# Swapping side chains in a nanobody against a bacterial ester cyclase

The target, a bacterial ester cyclase: MPEANEIVMRRFVEEVINEGHYSALPDLVHPNYVYRSPDQELRGADALKDLFTAYRAGLPDLKTSIDDLVVSGDKVVISITLTGTHEGDLMGIPATGKKLKIHGMVLSRFEEGKIIEEWEILDMLSMFQQLGVVSLPS

The starting nanobody, numbered sequentially: QVQLQESGGGLVEAGGSLRLSCLGSGLISSFLLVGWFRQAPGKEREFVASIFRIGGLTNYADSVKGRFTISRDNAKNTVYLQMSSLKPEDTAVYYCAGIKAFRPAVWGQGTQVTVSS

Modelled complex:
């Protein structure tokens, strides 16, 4: 049901990403889950837990907001804003104290009422610019 | 997981030059960002230079701008740090790091650079 998929998607963002309640993952994510981005592919809920644990280690106040959401068939697409303060080691970069604001898009495919496949694009160039490890020519 | 190995460190006089190499056991281009960091005794690890996979965009810490150049040679699967006009303050262990989005960095073992006055 498309409405059910929207509810699951919103629960995933709020409970897992924002609150770190990884015990919810079996209810939200299919056992055969695959995550894809331009630089990596991750399989299964344990890999998601590791990813978000690393996010929160570097950004203890991590928050992801859904700016827009579209449901069509077995797919949900969200436009997101990710914010946080760089107060821990993040991707090997020591804490800078900088406030980060990153935009992204996620396409999630559902099977049996659970997220089974995701494609994510985050503005990683902007992320690295805000962290001070990339500069665009002035 | 790709492993990284640094080389090219050594003892050099102030004003001298060194080129550090970071070789990957697998494709170094699989990382979104490759960076050089350094750690002097009793100090925290600090950022030195980086090169982004897309567009080859680079950045440098203020303390090394104009003296250091990071580059990538995909055919040799290697990222280089060309260090010029070296100062005693540049003395440190230099680490290569491979970075994927929101993953722990993959670190090499480090290579010692010692700049004598």
């Amino acid at each position: 049901m498309p409405e059910a998929n929207e509810i699951v998607m919103r629960r995933f963002v709020e409970e897992v990403i924002n609150e770190g309640h990884y015990s919810a993952l079996p209810d939200l994510v299919h056992p055969n889950y695959v995550y894809r981005s331009p630089d990596q592919e991750l399989r299964g809920a344990d890999a998601l837990k590791d990813l978000f644990t690393a996010y929160r280690a570097g950004l203890p106040d991590l928050k992801t907001s859904i700016d827009d959401l579209v449901v069509s068939g077995d797919k949900v697409v969200i436009s997101i804003t990710l914010t946080g303060t760089h107060e821990g080691d993040l991707m090997g970069i020591p804490a800078t104290g900088k406030k980060l604001k990153i935009h992204g898009m996620v396409l999630s495919r559902f099977e049996e009422g659970k997220i089974i496949e995701e494609w994510e694009i985050l503005d990683m160039l902007s992320m690295f610019q805000q962290l001070g490890v990339v500069s665009l020519p002035s | 997981q790709v492993q990284l190995q640094e080389s090219g460190g050594g003892l050099v006089e102030a004003g001298g030059s060194l080129r550090l190499s970071c070789l990957g056991s697998g494709l170094i281009s699989s990382f979104l960002l490759v960076g050089w960091f350094r750690q002097a005794p009793g100090k925290e690890r600090e950022f030195v230079a980086s090169i982004f996979r897309i567009g080859g965009l680079t950045n440098y810490a203020d303390s090394v701008k104009g003296r250091f150049t990071i580059s990538r040679d995909n055919a040799k699967n290697t990222v280089y740090l060309q260090m010029s006009s070296l100062k005693p303050e540049d003395t440190a262990v230099y680490y290569c790091a491979g970075i994927k989005a929101f993953r722990p960095a993959v670190w090499g073992q480090g290579t010692q650079v010692t700049v004598s006055s």

All structures and binding effects described here were predicted by computer, and none was measured.

## N59S/I99V

The binder's N59, in CDR2, hydrogen-bonded to target S135 and the G132 backbone while resting against V133 and V134. I99, in CDR3, packed against target M91 and F128.

The pair was predicted to strengthen binding and became the reference. S59 lay against target V134 and S135 and bonded to the S135 backbone, while V99 kept isoleucine's partners. Serine may fit this loop more closely, though neither swap was tested alone.

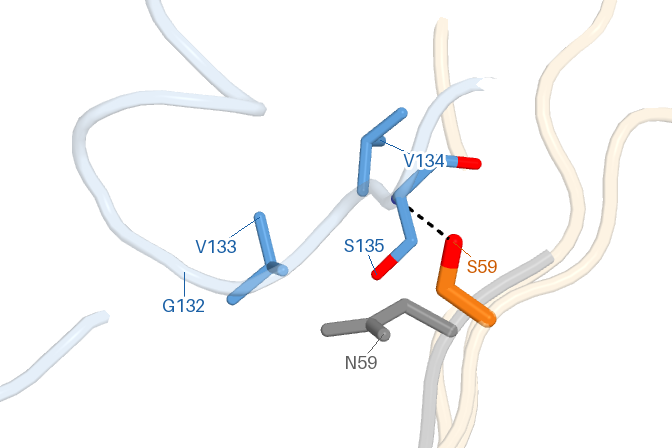
N59S beside target G132 through S135, with the old side chain gray, the new one orange and target residues blue. These views use one predicted model apiece and draw its polar contacts as dashes; the text counts only contacts that most of the models share.

## S50L/L57V

In CDR2, S50 hydrogen-bonded to the backbone of target V133, and L57 leaned on target L136 and P137.

This candidate was inferior by the score. L50 touched target V133 and V134 but had no hydroxyl to make the bond, and the shorter V57 lost steady contact. Binder L32 and V99 also slipped off target F128, suggesting a wider disturbance.

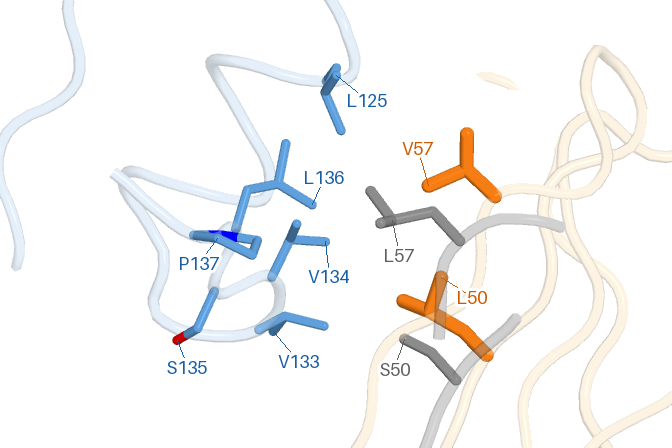
S50L and L57V near target V133, V134, L136 and P137.

## R53M/V99Y

R53, in CDR2, only grazed target P38 and D39, while V99 sat against target M91 and F128.

Predicted binding weakened sharply. M53 found no steady partner. Y99 kept valine's neighbors, but the binder's framework residues R45 and W107 lost hold of target G92, perhaps because the bulky ring pushed that loop away.

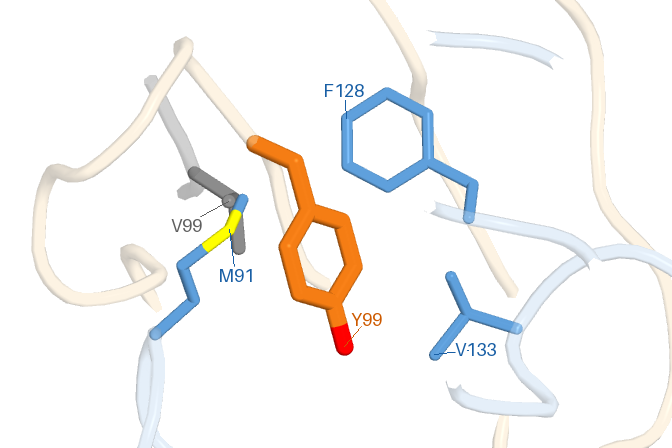
V99Y with target M91, F128 and V133.

## S50R/F52Y

These swaps replaced S50, bonded to the target's V133 backbone, and its CDR2 neighbor F52, which covered target L125 and F128.

The result was far inferior by the score, with no reliable bound structure. Arginine may have been too long for serine's space, and tyrosine's hydroxyl may have suited the nonpolar helix poorly.

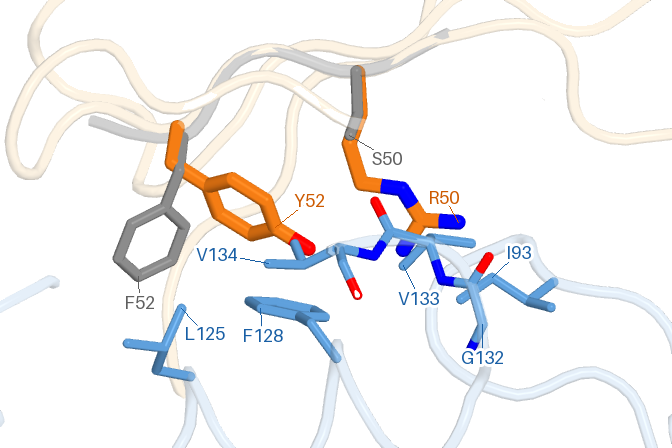
S50R and F52Y laid onto the reference's pose, near target L125, F128 and V133.

## L32Y/F52A

L32, in CDR1, nestled against target D39, M124 and F128, and F52 met the same helix at L125 and F128.

Together, the swaps were predicted to weaken binding greatly. Y32 retained leucine's partners, but A52 merely brushed target V134. Removing the ring from the hydrophobic helix face was a likely cost, though tyrosine's bulk could have contributed.

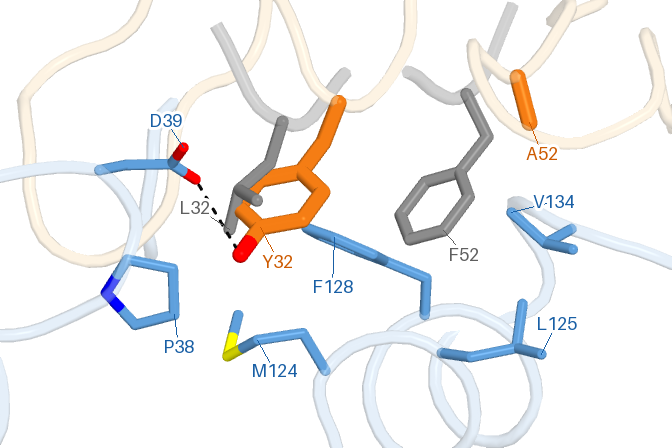
L32Y and F52A among target D39, M124, L125, F128 and V134.

## L33Y/L57M

CDR1's L33 rested on target F128, and L57 on target L136 and P137.

By the score, this candidate was much inferior. Y33 still reached F128, while M57 moved over to target L125. Binder L32, F52 and V99 each lost a contact with that helix, as though the new side chains had crowded it.

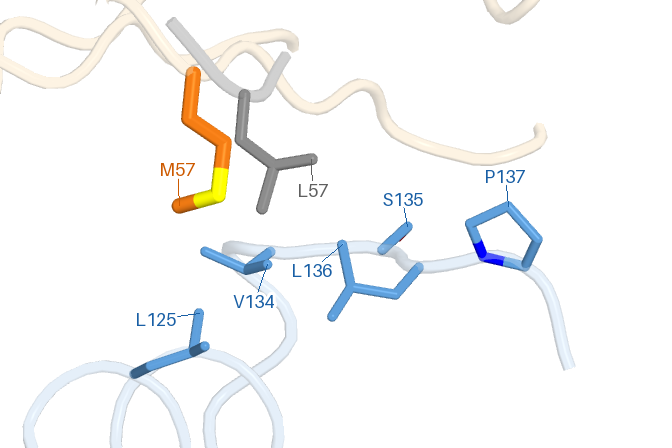
L57M with target L125, L136 and P137.

## L32P/R103Y

L32 touched target D39, M124 and F128, while R103, in CDR3, lay along target Q40 and hydrogen-bonded to it.

A large weakening of binding was predicted. P32 held only D39, and Y103 contacted target Q40 and L42 without the hydrogen bond. Binder R53 gained a salt bridge to target D39, apparently too little to offset the lost helix packing and polar contacts.

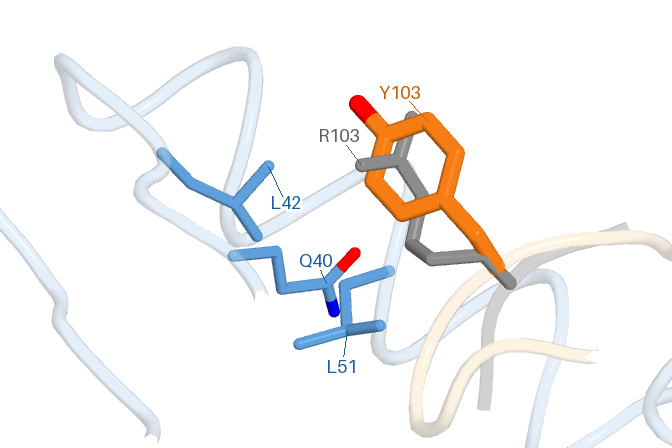
R103Y beside target Q40, L42 and L51.

## S50T/F102W

S50 bonded to the target's V133 backbone. F102, in CDR3, occupied a pocket lined by target Y55, L90, L122, M124 and M127.

The candidate proved far inferior by the score. T50 preserved the bond, and W102 even reached target L59 and L82. However, binder R45 and S59 lost their bonds to the target's backbone, so the larger ring may have shifted how the nanobody sat.

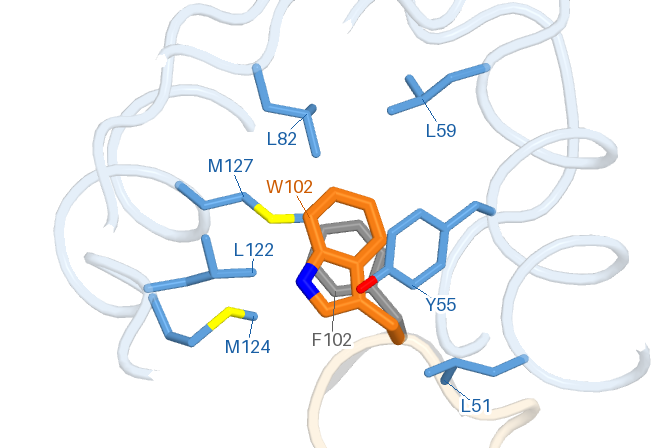
F102W among target Y55, L59, L82, L122, M124 and M127.

## L32N/V99G

Both old residues packed against target F128, with L32 also reaching D39 and M124, and V99 reaching M91.

Binding was predicted to weaken severely, and the complex could not be modelled with confidence. A polar asparagine and a glycine with no side chain probably left too little hydrophobic surface around F128.

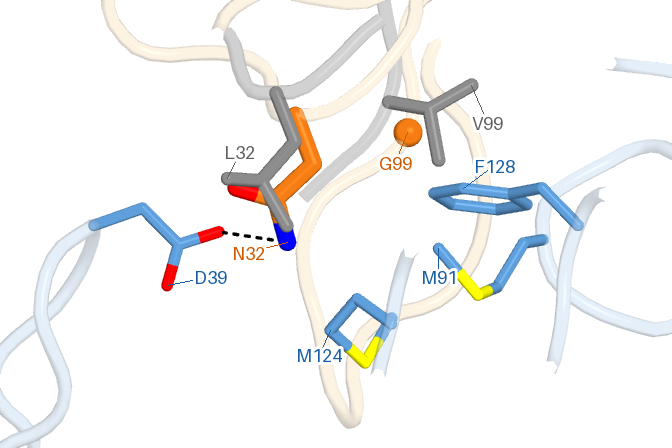
L32N and V99G near target D39, M91, M124 and F128.

## L32V/L33Y

These adjacent CDR1 leucines shared target F128, and L32 also met D39 and M124.

Replacing both was far inferior by the score and gave no dependable binding arrangement. Y33 had allowed one alongside M57, so valine's shorter, branched shape may have added to the trouble.

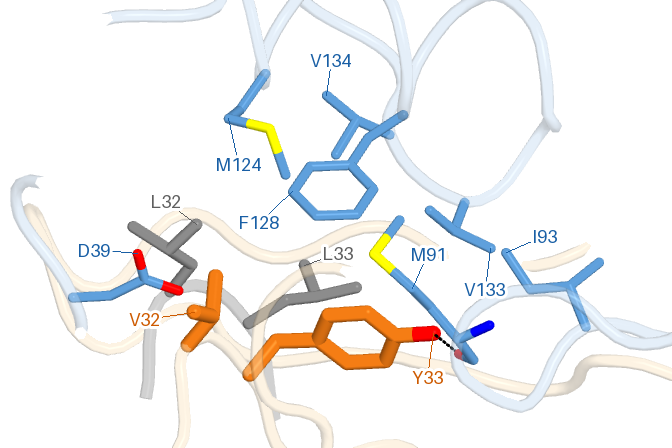
L32V and L33Y near target D39, M124, F128 and V133.

## L33I/F102L

L33 lay against target F128, and F102 filled the pocket beside target Y55 and L122.

Although chemically mild, the swaps were predicted to weaken binding drastically, leaving the nanobody's placement uncertain. Isoleucine branches closer to the backbone than leucine and may have fitted poorly, while L102 offered the pocket less bulk.

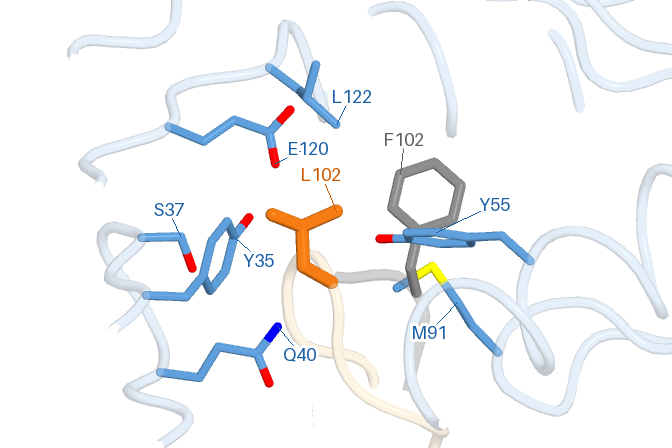
F102L near target Q40, Y55, M91 and L122.

## K100R/F102L

K100, in CDR3, skimmed target D39, Q40 and M91, close to where F102 entered its pocket.

This pair was predicted to weaken binding. R100 only grazed target M91, and L102 kept Y55 and L122 but lost L90, M124 and M127, consistent with an underfilled pocket. The milder decline suggested that L33I had contributed to the previous result.

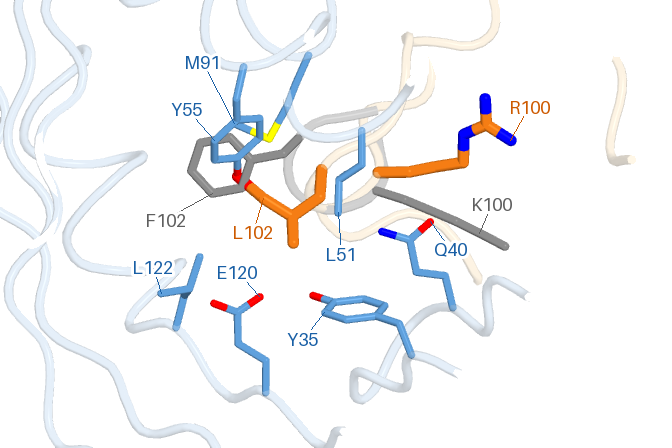
K100R and F102L with target Q40, Y55, M91 and L122.

## R53E/K100R

Both old residues were peripheral, with R53 lightly touching target P38 and D39, and K100 brushing D39, Q40 and M91.

The candidate was nonetheless far inferior by the score. E53 had no steady partner, R100 remained marginal, and binder R45 and S59 lost bonds to the target's backbone. Glutamate may have been repelled by target D39, but the contacts did not clearly explain so large a decline.

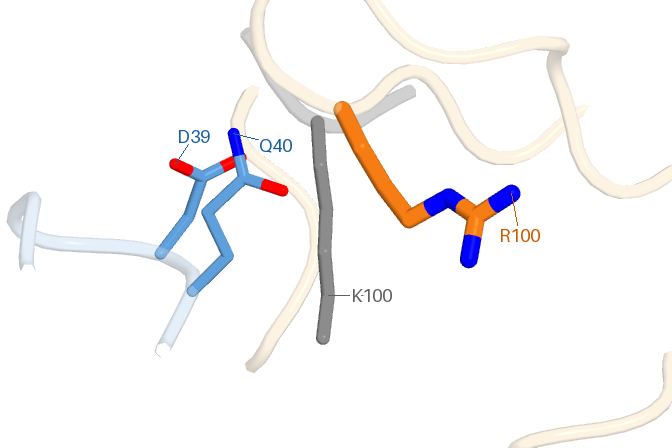
K100R near target D39 and Q40.

## S59Y/F102W

S59 lay against target V134 and S135 and bonded to the S135 backbone, while F102 sat in the hydrophobic pocket.

Predicted binding weakened steeply. Y59 kept the packing but not the bond. W102 hydrogen-bonded to target Y55 and reached L59 and L82, yet lost M124. Binder R45 again released target G92, adding to the suspicion that tryptophan was oversized.

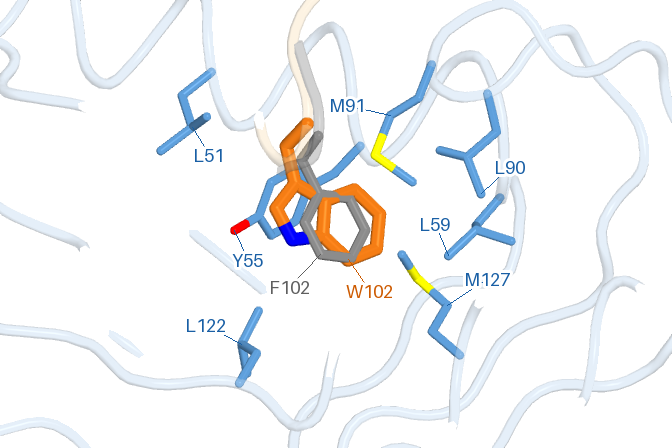
F102W with target Y55, L59, L90, L122 and M127.

## S30L/A105Y

S30, in CDR1, made only glancing contact with target D39, as did CDR3's A105 with target M91 and G92.

Enlarging both was much inferior by the score and produced no trustworthy complex. Their sparse contacts may have concealed a lack of room for larger side chains.

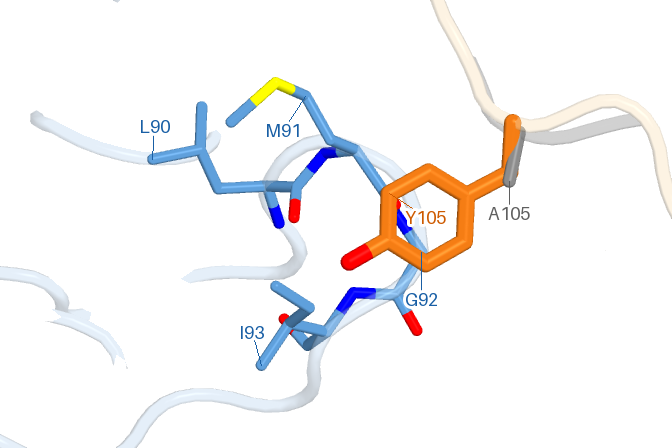
A105Y laid onto the reference's pose, beside target L90 through I93.

## V34M/V99I

V34, in CDR1, had no steady contact with the target, and V99 packed against target M91 and F128. The second swap restored the starting isoleucine.

The pair was predicted to strengthen binding and became the new reference. M34 stayed off the target and I99 had valine's partners, so the contacts left the gain unexplained. Isoleucine might fill the space more snugly, or methionine might support the loops from within the nanobody.

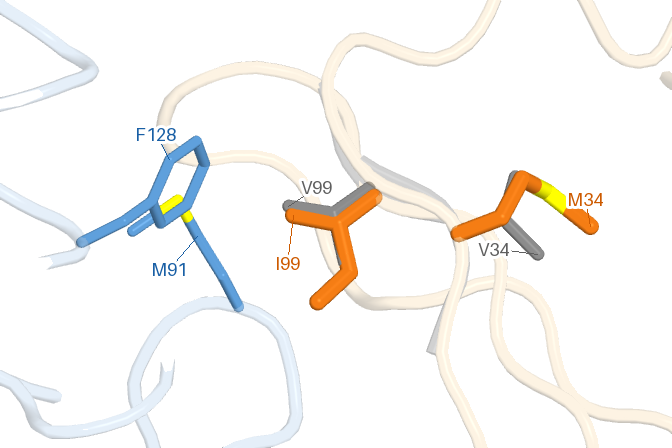
V34M and V99I with target M91 and F128.

## L33T/F102I

L33 contacted target F128, and F102 was enclosed by target Y55, L90, L122, M124 and M127.

Against the new reference, binding was predicted to weaken greatly, and no convincing bound structure emerged. Both replacements were smaller and branched near the backbone, probably loosening two hydrophobic contacts at once.

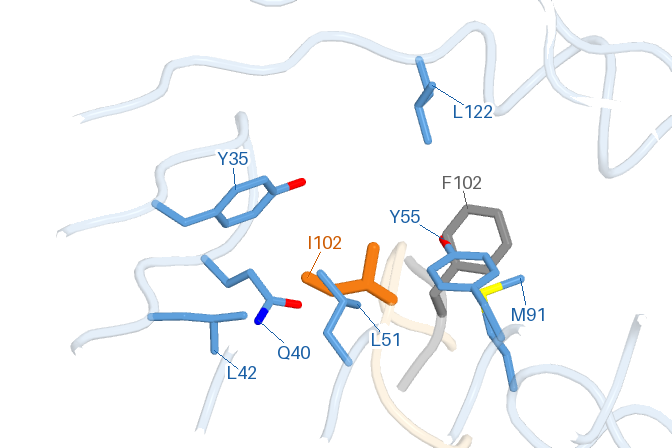
F102I near target Q40, Y55, M91 and L122.

## S29D/A101S

S29, in CDR1, had no steady target partner. A101, in CDR3, touched target M124 and used its backbone to hydrogen-bond to target D39 and Q40.

Predicted binding was essentially unchanged, and the reference stayed. D29 remained out of contact, while S101 kept alanine's interactions and added a bond to target D39. That bond may simply have replaced one to water.

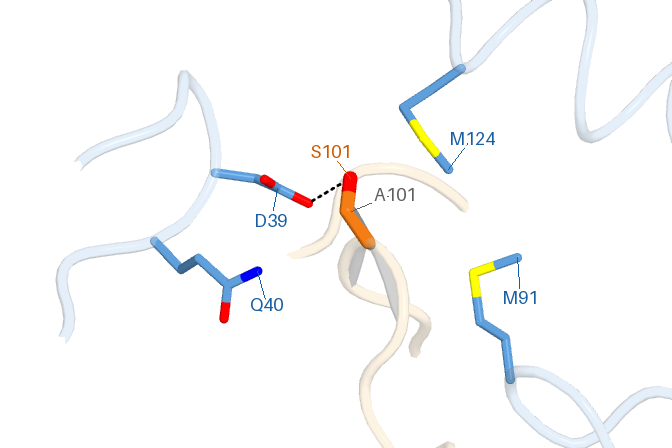
A101S with target D39, Q40, M91 and M124.

## The final design

The best design carried V34M/N59S, with position 99 back at isoleucine. It was far superior to the start by the score, and its interface was confidently predicted.

Its sequence: QVQLQESGGGLVEAGGSLRLSCLGSGLISSFLLMGWFRQAPGKEREFVASIFRIGGLTSYADSVKGRFTISRDNAKNTVYLQMSSLKPEDTAVYYCAGIKAFRPAVWGQGTQVTVSS

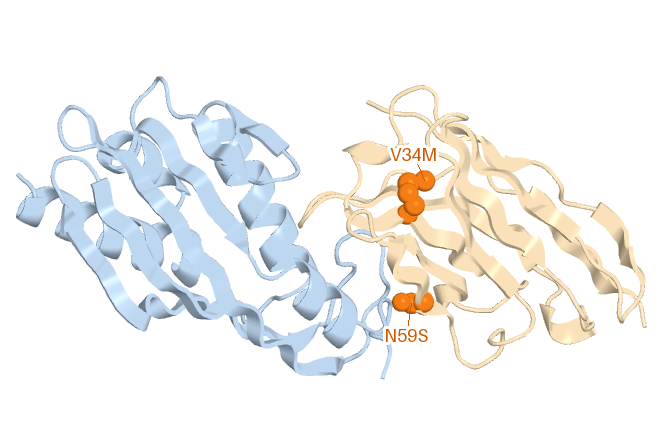
The final complex, with the target pale blue, the binder pale orange and side chains that differ from the start as orange spheres.

## What this target wants

The predictions favor a closely fitted hydrophobic interface, although paired swaps leave individual contributions uncertain. Binder F102 suits the pocket formed by target Y55, L90, L122, M124 and M127, where candidates with smaller or larger side chains all fared worse. Around target F128, the favored set is leucine at binder positions 32 and 33, phenylalanine at 52, and isoleucine or valine at 99.

At the edges, the predictions favor small hydroxyl-bearing residues, with binder S50 and S59 bonding to the backbone of target V133 and S135. Binder position 101 accepts alanine or serine, its backbone engaging target D39 and Q40. L57 and R103 are worth keeping, as is M34 away from the interface, along with framework F37, F47 and W107 against target I93, V133 and G92.

The changes to avoid are shrinking the hydrophobic anchors or making them polar, adding bulk at binder positions 30, 50, 59 or 105, and removing the positive charge at 53. Extra contacts alone were a poor guide, since candidates that gained them often lost hydrogen bonds or packing elsewhere.